Interviewer: The target is interleukin-15 from Gekkota, possibly one domain of it: MNSYFLSSSLNNKPTVTIFILCAYLLQVQAKHDGYLSAALADLKRIKTCSKIDAFLYTAEMTDRSECKASVMNCFILEMEVIWYESKYIRDTTFSNTVLNVLKTVREHSLVKNQSNKTSTCQKCETFGEKKCTEFLKRFEYFIKQLYTELE

The starting nanobody, numbered sequentially along its chain, is: EVQLQASGGGFVQPGGSLRLSCAASGSISSLLVVGWFRQAPGKEREFVSAIIVRRSDLSYYADSVKGRFTISRDNSKNTVYLQMNSLRAEDTATYYCAPVSSYGLSDEYDYWGQGTQVTVSS

Here is the predicted structure of the unmutated complex.
Amino acid sequence: MNSYFLSSSLNNKPTVTIFILCAYLLQVQAKHDGYLSAALADLKRIKTCSKIDAFLYTAEMTDRSECKASVMNCFILEMEVIWYESKYIRDTTFSNTVLNVLKTVREHSLVKNQSNKTSTCQKCETFGEKKCTEFLKRFEYFIKQLYTELE
Amino acid sequence: EVQLQASGGGFVQPGGSLRLSCAASGSISSLLVVGWFRQAPGKEREFVSAIIVRRSDLSYYADSVKGRFTISRDNSKNTVYLQMNSLRAEDTATYYCAPVSSYGLSDEYDYWGQGTQVTVSS
Repeated sequence: MNSYFLSSSLNNKPTVTIFILCAYLLQVQAKHDGYLSAALADLKRIKTCSKIDAFLYTAEMTDRSECKASVMNCFILEMEVIWYESKYIRDTTFSNTVLNVLKTVREHSLVKNQSNKTSTCQKCETFGEKKCTEFLKRFEYFIKQLYTELE
Repeated sequence: EVQLQASGGGFVQPGGSLRLSCAASGSISSLLVVGWFRQAPGKEREFVSAIIVRRSDLSYYADSVKGRFTISRDNSKNTVYLQMNSLRAEDTATYYCAPVSSYGLSDEYDYWGQGTQVTVSS
């Protein structure tokens, strides 16, 4: 077993090259997933946001891959509202956690590859409004779906 | 970078009205918040009102102006307004508008610019 595999590996360097390339590509993919993983961890640490008064347009995952950036941008816009209001409730742990989520998700390639071509995607204000706690659960769910799709 | 300029101040009798304008030099939609502040001589600058630019249904007011002042945005004119009604002598101040950029989540507003004087007196 080992001698045949070692002999085949020595004589079949494309197989080793393919494994090395796959491992490299998986590591590159895992680096990008790090932003989603970090944002997800921060979102899970938010126990409540009942002090946020705004109702938030709560986007949903879409089957149209070209509109996933639009959906993420809708979530980001409403997270910015949460962050702005959070500065007035004097809970620095909450506001810093919200800010960290915002900084992290903005680094993801989905957000950085924004396009002006979103006219066919659902506009943020056409989604239903939710209170902050439910909004955050839906955002967490969306991040989870994005994260598992990259596996 | 988007710059804001306040205008529309003037002299008014107590109980009167004024509408201030905050005009943007670039697309106002690149900003998260436009806020109004005021400063009377010898006093600290204080918050008056703010609007979330892309959620113009979300507006905030200092307790001293609630029910009397209304902040609004005109999408077609790249401008934020402060409608001031039932003005009182204590509303006399220089009024400033200031931005918070959508990507600069800073505690500090970028500019104060030139203000516009509002004077409420008999």

Designer: Every structure and binding outcome discussed here is computed rather than measured.

Interviewer: What do Y103→R and G104→S do in the binder's CDR3?

Designer: They are predicted to stabilize the complex, and this variant becomes the current lead. Y103 lies against target R106, whereas the arginine only grazes it. Position 104 has no lasting contact either way, but binder V100 now meets target W83. The loop may settle differently, though neither mutation can be credited alone.

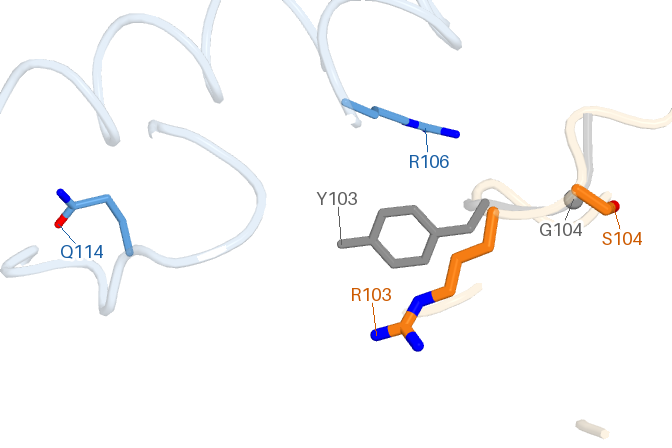
Y103→R and G104→S are shown with target R106 and Q114, with old side chains gray, new ones orange and target residues blue. Here and below, any dashes link polar atoms that lie close in one sampled model; a bond that most other predictions lack is treated as absent in the text.

Interviewer: What about S102→P with S106→G in the same loop?

Designer: Predicted binding is essentially unchanged, so the lead stays. Proline trades a backbone hydrogen bond to target R106 for packing against target E80, W83 and L102, while glycine loses a faint touch on W83. Elsewhere, contacts form with target Y84 and Y88 and lapse with V81 and L99, so gains and losses may cancel.

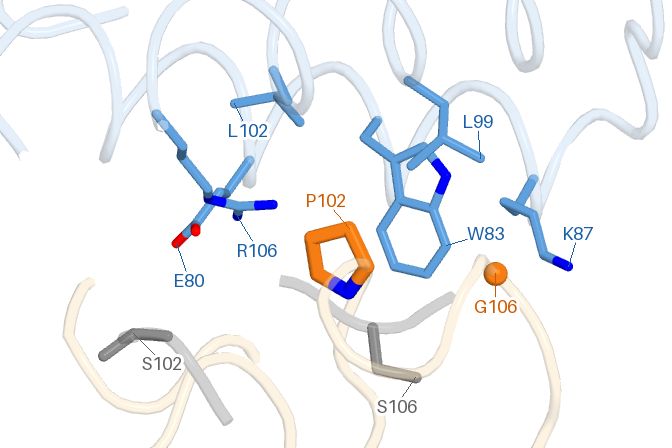
S102→P and S106→G appear near target E80, W83, L102 and R106, with the old binder laid onto the new pose.

Interviewer: And R54→K in CDR2?

Designer: Predicted binding is stronger, and the mutation joins the lead. Both side chains rest against target L77, but the shorter lysine lacks arginine's salt bridge to target E80 in this model. The contacts do not explain the gain.

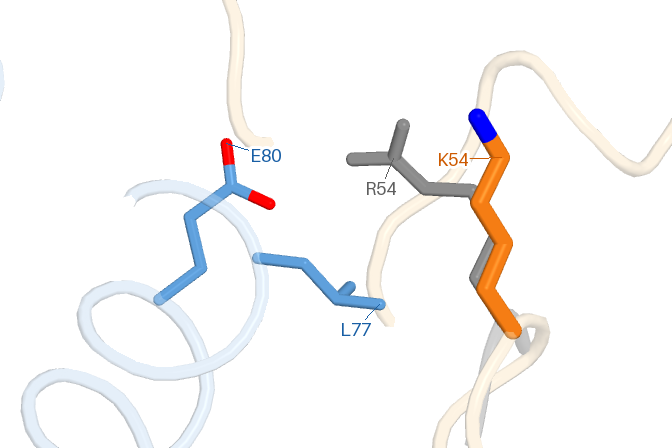
R54→K is shown beside target L77 and E80.

Interviewer: How does L58→T, also in CDR2, fare?

Designer: It is predicted to destabilize the complex greatly and is dropped. Leucine sits against target A54 and V81, while threonine holds no steady contact, probably being too short and polar for that hydrophobic patch. Binder R55 picks up V81 but loses its salt bridge to target E129.

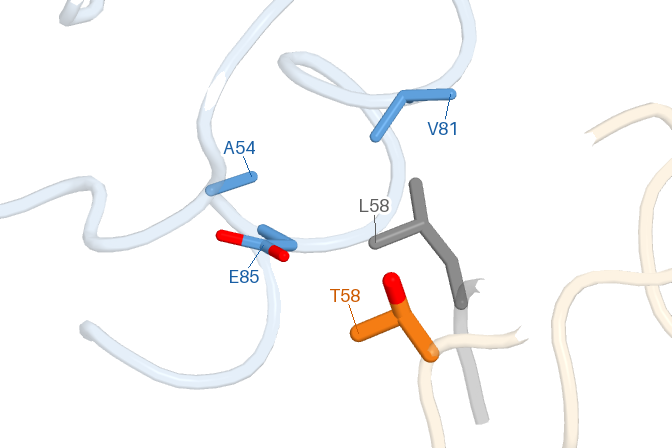
L58→T is shown with target A54, V81 and E85.

Interviewer: What happens with L32→K in CDR1 and D107→W in CDR3?

Designer: Predicted binding is much weaker, and neither is kept. In the lead, L32 packs against target E80 and W83, and D107 skims target W83 and K87. The variant cannot be placed reliably. Burying a charge at 32 or adding bulk at 107 could be responsible.

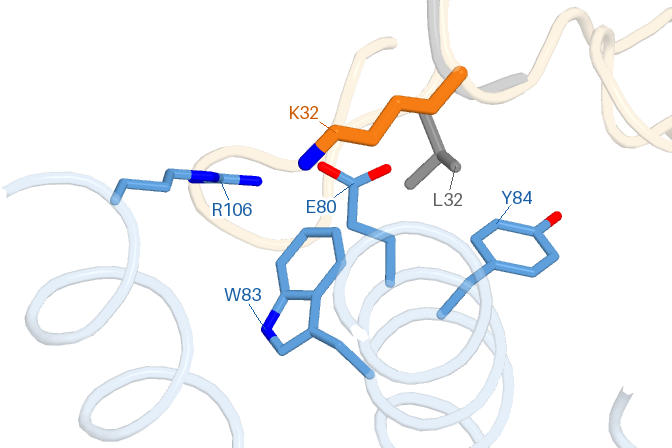
L32→K is overlaid on the earlier pose, near target E80, W83 and Y84.

Interviewer: And V33→F in CDR1 with D107→S?

Designer: This pair is predicted to be strongly destabilizing, so the lead stands. V33 normally touches the ring of target Y84, and the variant has no dependable pose. Phenylalanine may crowd that ring, although removing the charge near target K87 could contribute.

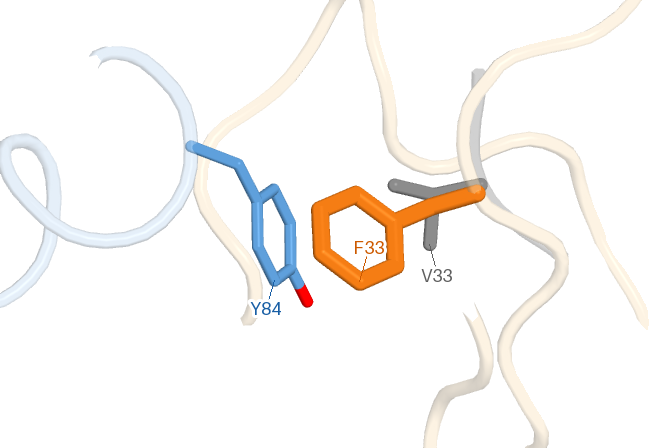
V33→F is overlaid on the earlier pose beside target Y84.

Interviewer: What does L58→Y do?

Designer: It makes predicted binding far weaker and is discarded. Tyrosine keeps the contact with target A54 but loses V81, and binder K54 gains a salt bridge to target E80 without rescuing the result. Taken with threonine, this suggests that the patch prefers leucine's shape and nonpolar character.

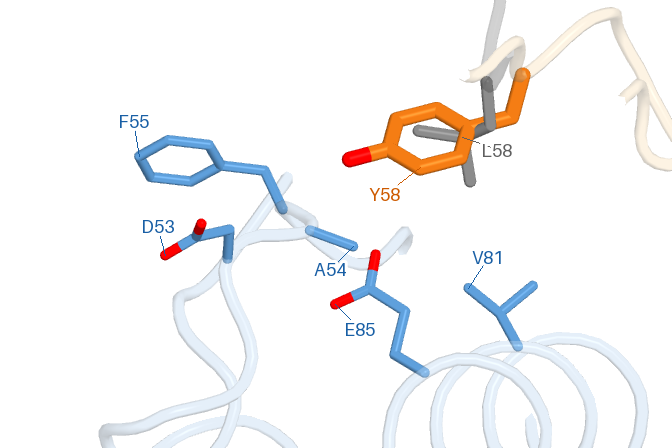
L58→Y is shown among target A54, F55, V81 and E85.

Interviewer: How about V33→A with S56→G in CDR2?

Designer: A large destabilization is predicted, and the lead is unchanged. V33 contacts target Y84, S56 has no steady partner, and the variant's placement is uncertain. Alanine may leave a gap beside Y84, or glycine may loosen the loop.

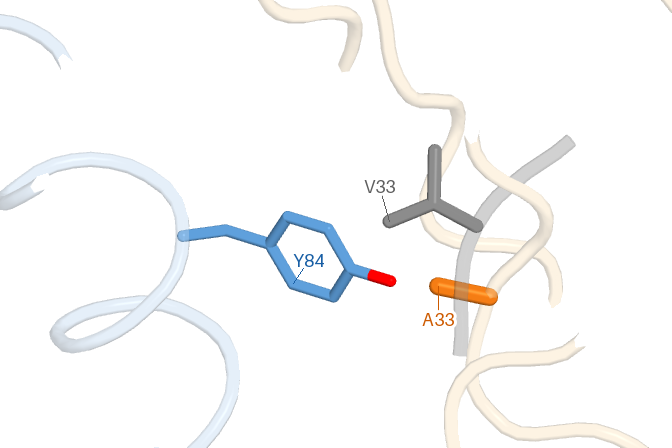
V33→A is shown next to target Y84.

Interviewer: What comes of R55→I in CDR2 and L105→I in CDR3?

Designer: Predicted binding is far weaker, so both are left behind. Binder R55 forms salt bridges with target E78 and E129, hydrogen-bonds to the target's F55 backbone and leans on its Y57. Binder L105 lies against target L99, K103 and R106. No reliable pose emerges. Isoleucine cannot supply arginine's polar bonds, but its branching might also fit poorly at 105.

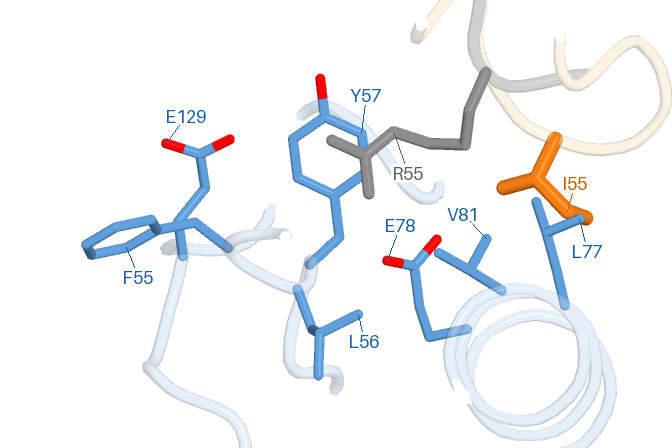
R55→I is overlaid on the earlier pose among target F55, Y57, E78 and E129.

Interviewer: And R55→Y alone?

Designer: That is predicted to destabilize the complex severely and is not kept. The binder again lacks a trustworthy pose, this time from a single mutation. Tyrosine is large and can hydrogen-bond but, like isoleucine, is uncharged, so this acidic part of the target probably needs arginine's positive charge and reach.

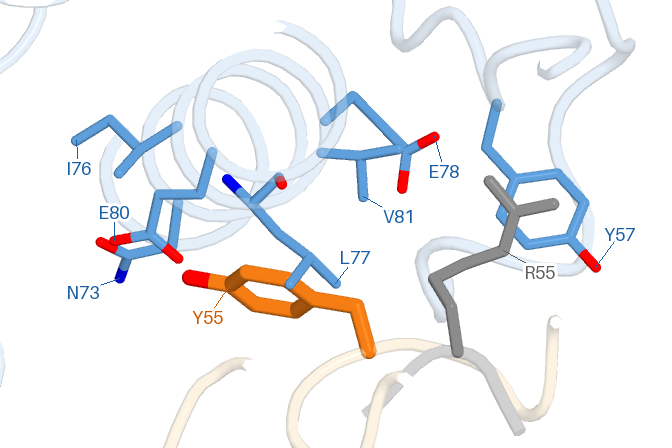
R55→Y is overlaid on the earlier pose near target Y57, L77 and E78.

Interviewer: What about L32→F together with V33→A?

Designer: Predicted binding is weaker, and the lead holds. Phenylalanine keeps target E80 but exchanges W83 for Y84, which alanine no longer reaches. Other binder residues gain packing on target Y84 and Y88, while the salt bridge to target E129 and the hydrogen bond to target R106 disappear. The larger ring may partly fill the space valine leaves.

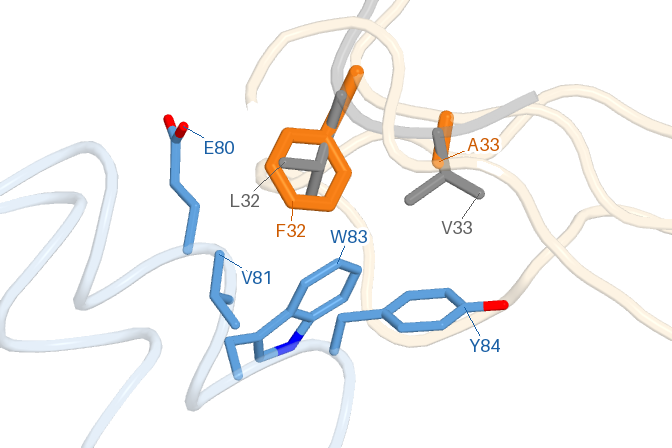
L32→F and V33→A are shown with target E80, V81, W83 and Y84.

Interviewer: How does D107→E compare?

Designer: The predicted stability is about the same, so the lead keeps aspartate. The longer glutamate turns a glancing contact with target K87 into packing and a salt bridge. Such a bridge may repay little more than the cost of shedding water and ordering two flexible side chains.

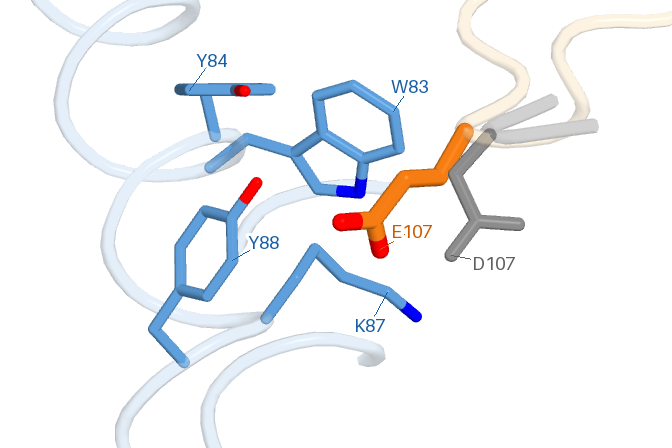
D107→E is shown near target W83, Y84, K87 and Y88.

Interviewer: And I52→S in CDR2?

Designer: Much weaker binding is predicted, and isoleucine stays. It packs against target Y84, whereas the serine variant cannot be positioned with confidence. A small polar side chain presumably removes hydrophobic support for that ring.

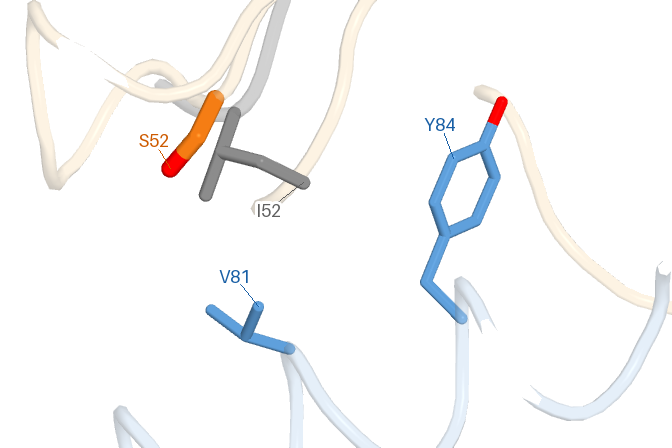
I52→S is overlaid on the earlier pose beside target V81 and Y84.

Interviewer: What happens with L58→I and S102→P?

Designer: Together they are predicted to destabilize the complex greatly, and neither is adopted. They alter the residue touching target A54 and V81 and the one hydrogen-bonded to target R106, leaving no convincing pose. Proline was tolerated earlier in a different combination, and other replacements of L58 fare badly, so suspicion falls on isoleucine without proof.

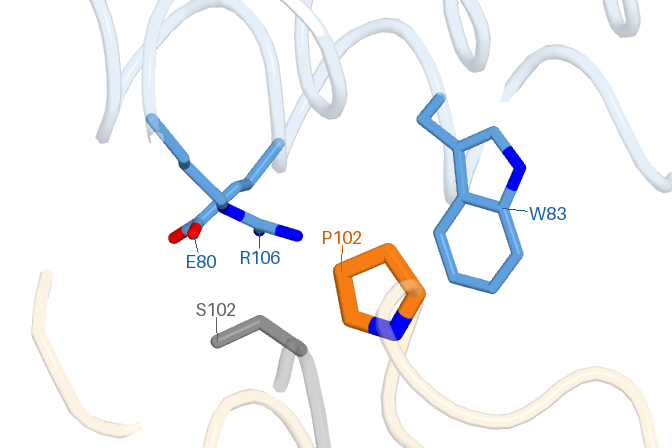
S102→P is overlaid on the earlier pose near target E80, W83 and R106.

Interviewer: What about S56→A and D57→P in CDR2?

Designer: Predicted binding is stronger, and this becomes the current lead. Unlike serine, A56 packs against target Y57 and makes a backbone hydrogen bond to target E125. Proline has no steady contact, but removes a negative charge near target E129 and may stiffen the loop. Binder K54 regains its bridge to target E80, while binder R55 loses its bonds to target F55 and E129, and binder L58 leaves target A54. Reduced repulsion and the new contacts plausibly outweigh those losses, though the two mutations cannot be separated.

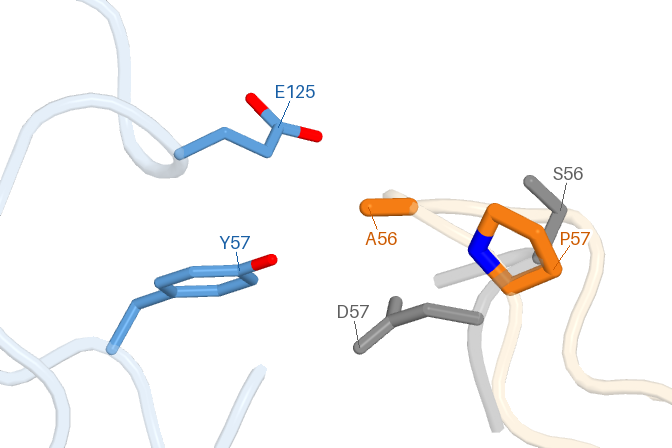
S56→A and D57→P appear with target Y57 and E125, with the old binder laid onto the new pose.

Interviewer: Which design is best overall?

Designer: The one carrying R54→K, S56→A, D57→P, Y103→R and G104→S. Its predicted binding is far stronger than the starting design's, and its interface is modelled with confidence. Its sequence is: EVQLQASGGGFVQPGGSLRLSCAASGSISSLLVVGWFRQAPGKEREFVSAIIVKRAPLSYYADSVKGRFTISRDNSKNTVYLQMNSLRAEDTATYYCAPVSSRSLSDEYDYWGQGTQVTVSS

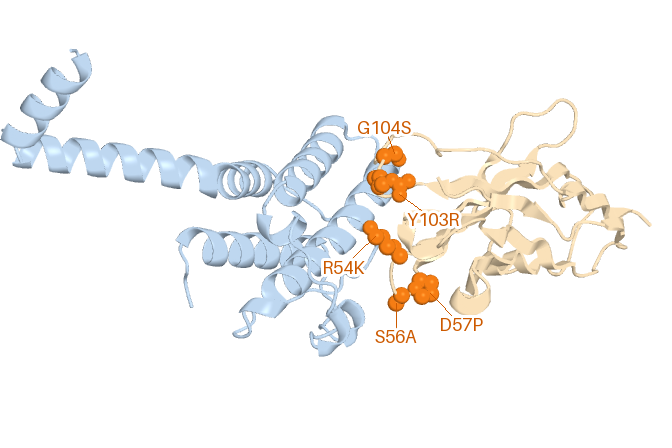
The final complex is shown with the target pale blue, the binder pale orange and side chains that differ from the start as orange spheres.

Interviewer: What does this target want from a binder?

Designer: The predictions favor medium-sized hydrophobic side chains around the target's helical W83 and Y84. Binder L32, V100 and L105 meet W83, and V33 meets Y84. Binder Y60 packs on Y84 and hydrogen-bonds to target E85, while binder Y109, S102 and D107 add hydrogen bonds to target Y84, R106 and K87, respectively.

Facing the target's acidic E78 and E80, they favor a positive CDR2, with lysine at 54 and especially arginine at 55, followed by alanine and proline in place of serine and aspartate. They also favor keeping binder I52 and L58, although neither is among the final model's main contacts.

They argue against removing the charge at 55, making 52 small and polar, or replacing leucine at 58. Changes at 32 and 33 look risky too, though that evidence comes only from paired mutations. An extra salt bridge alone is no assurance of stronger predicted binding.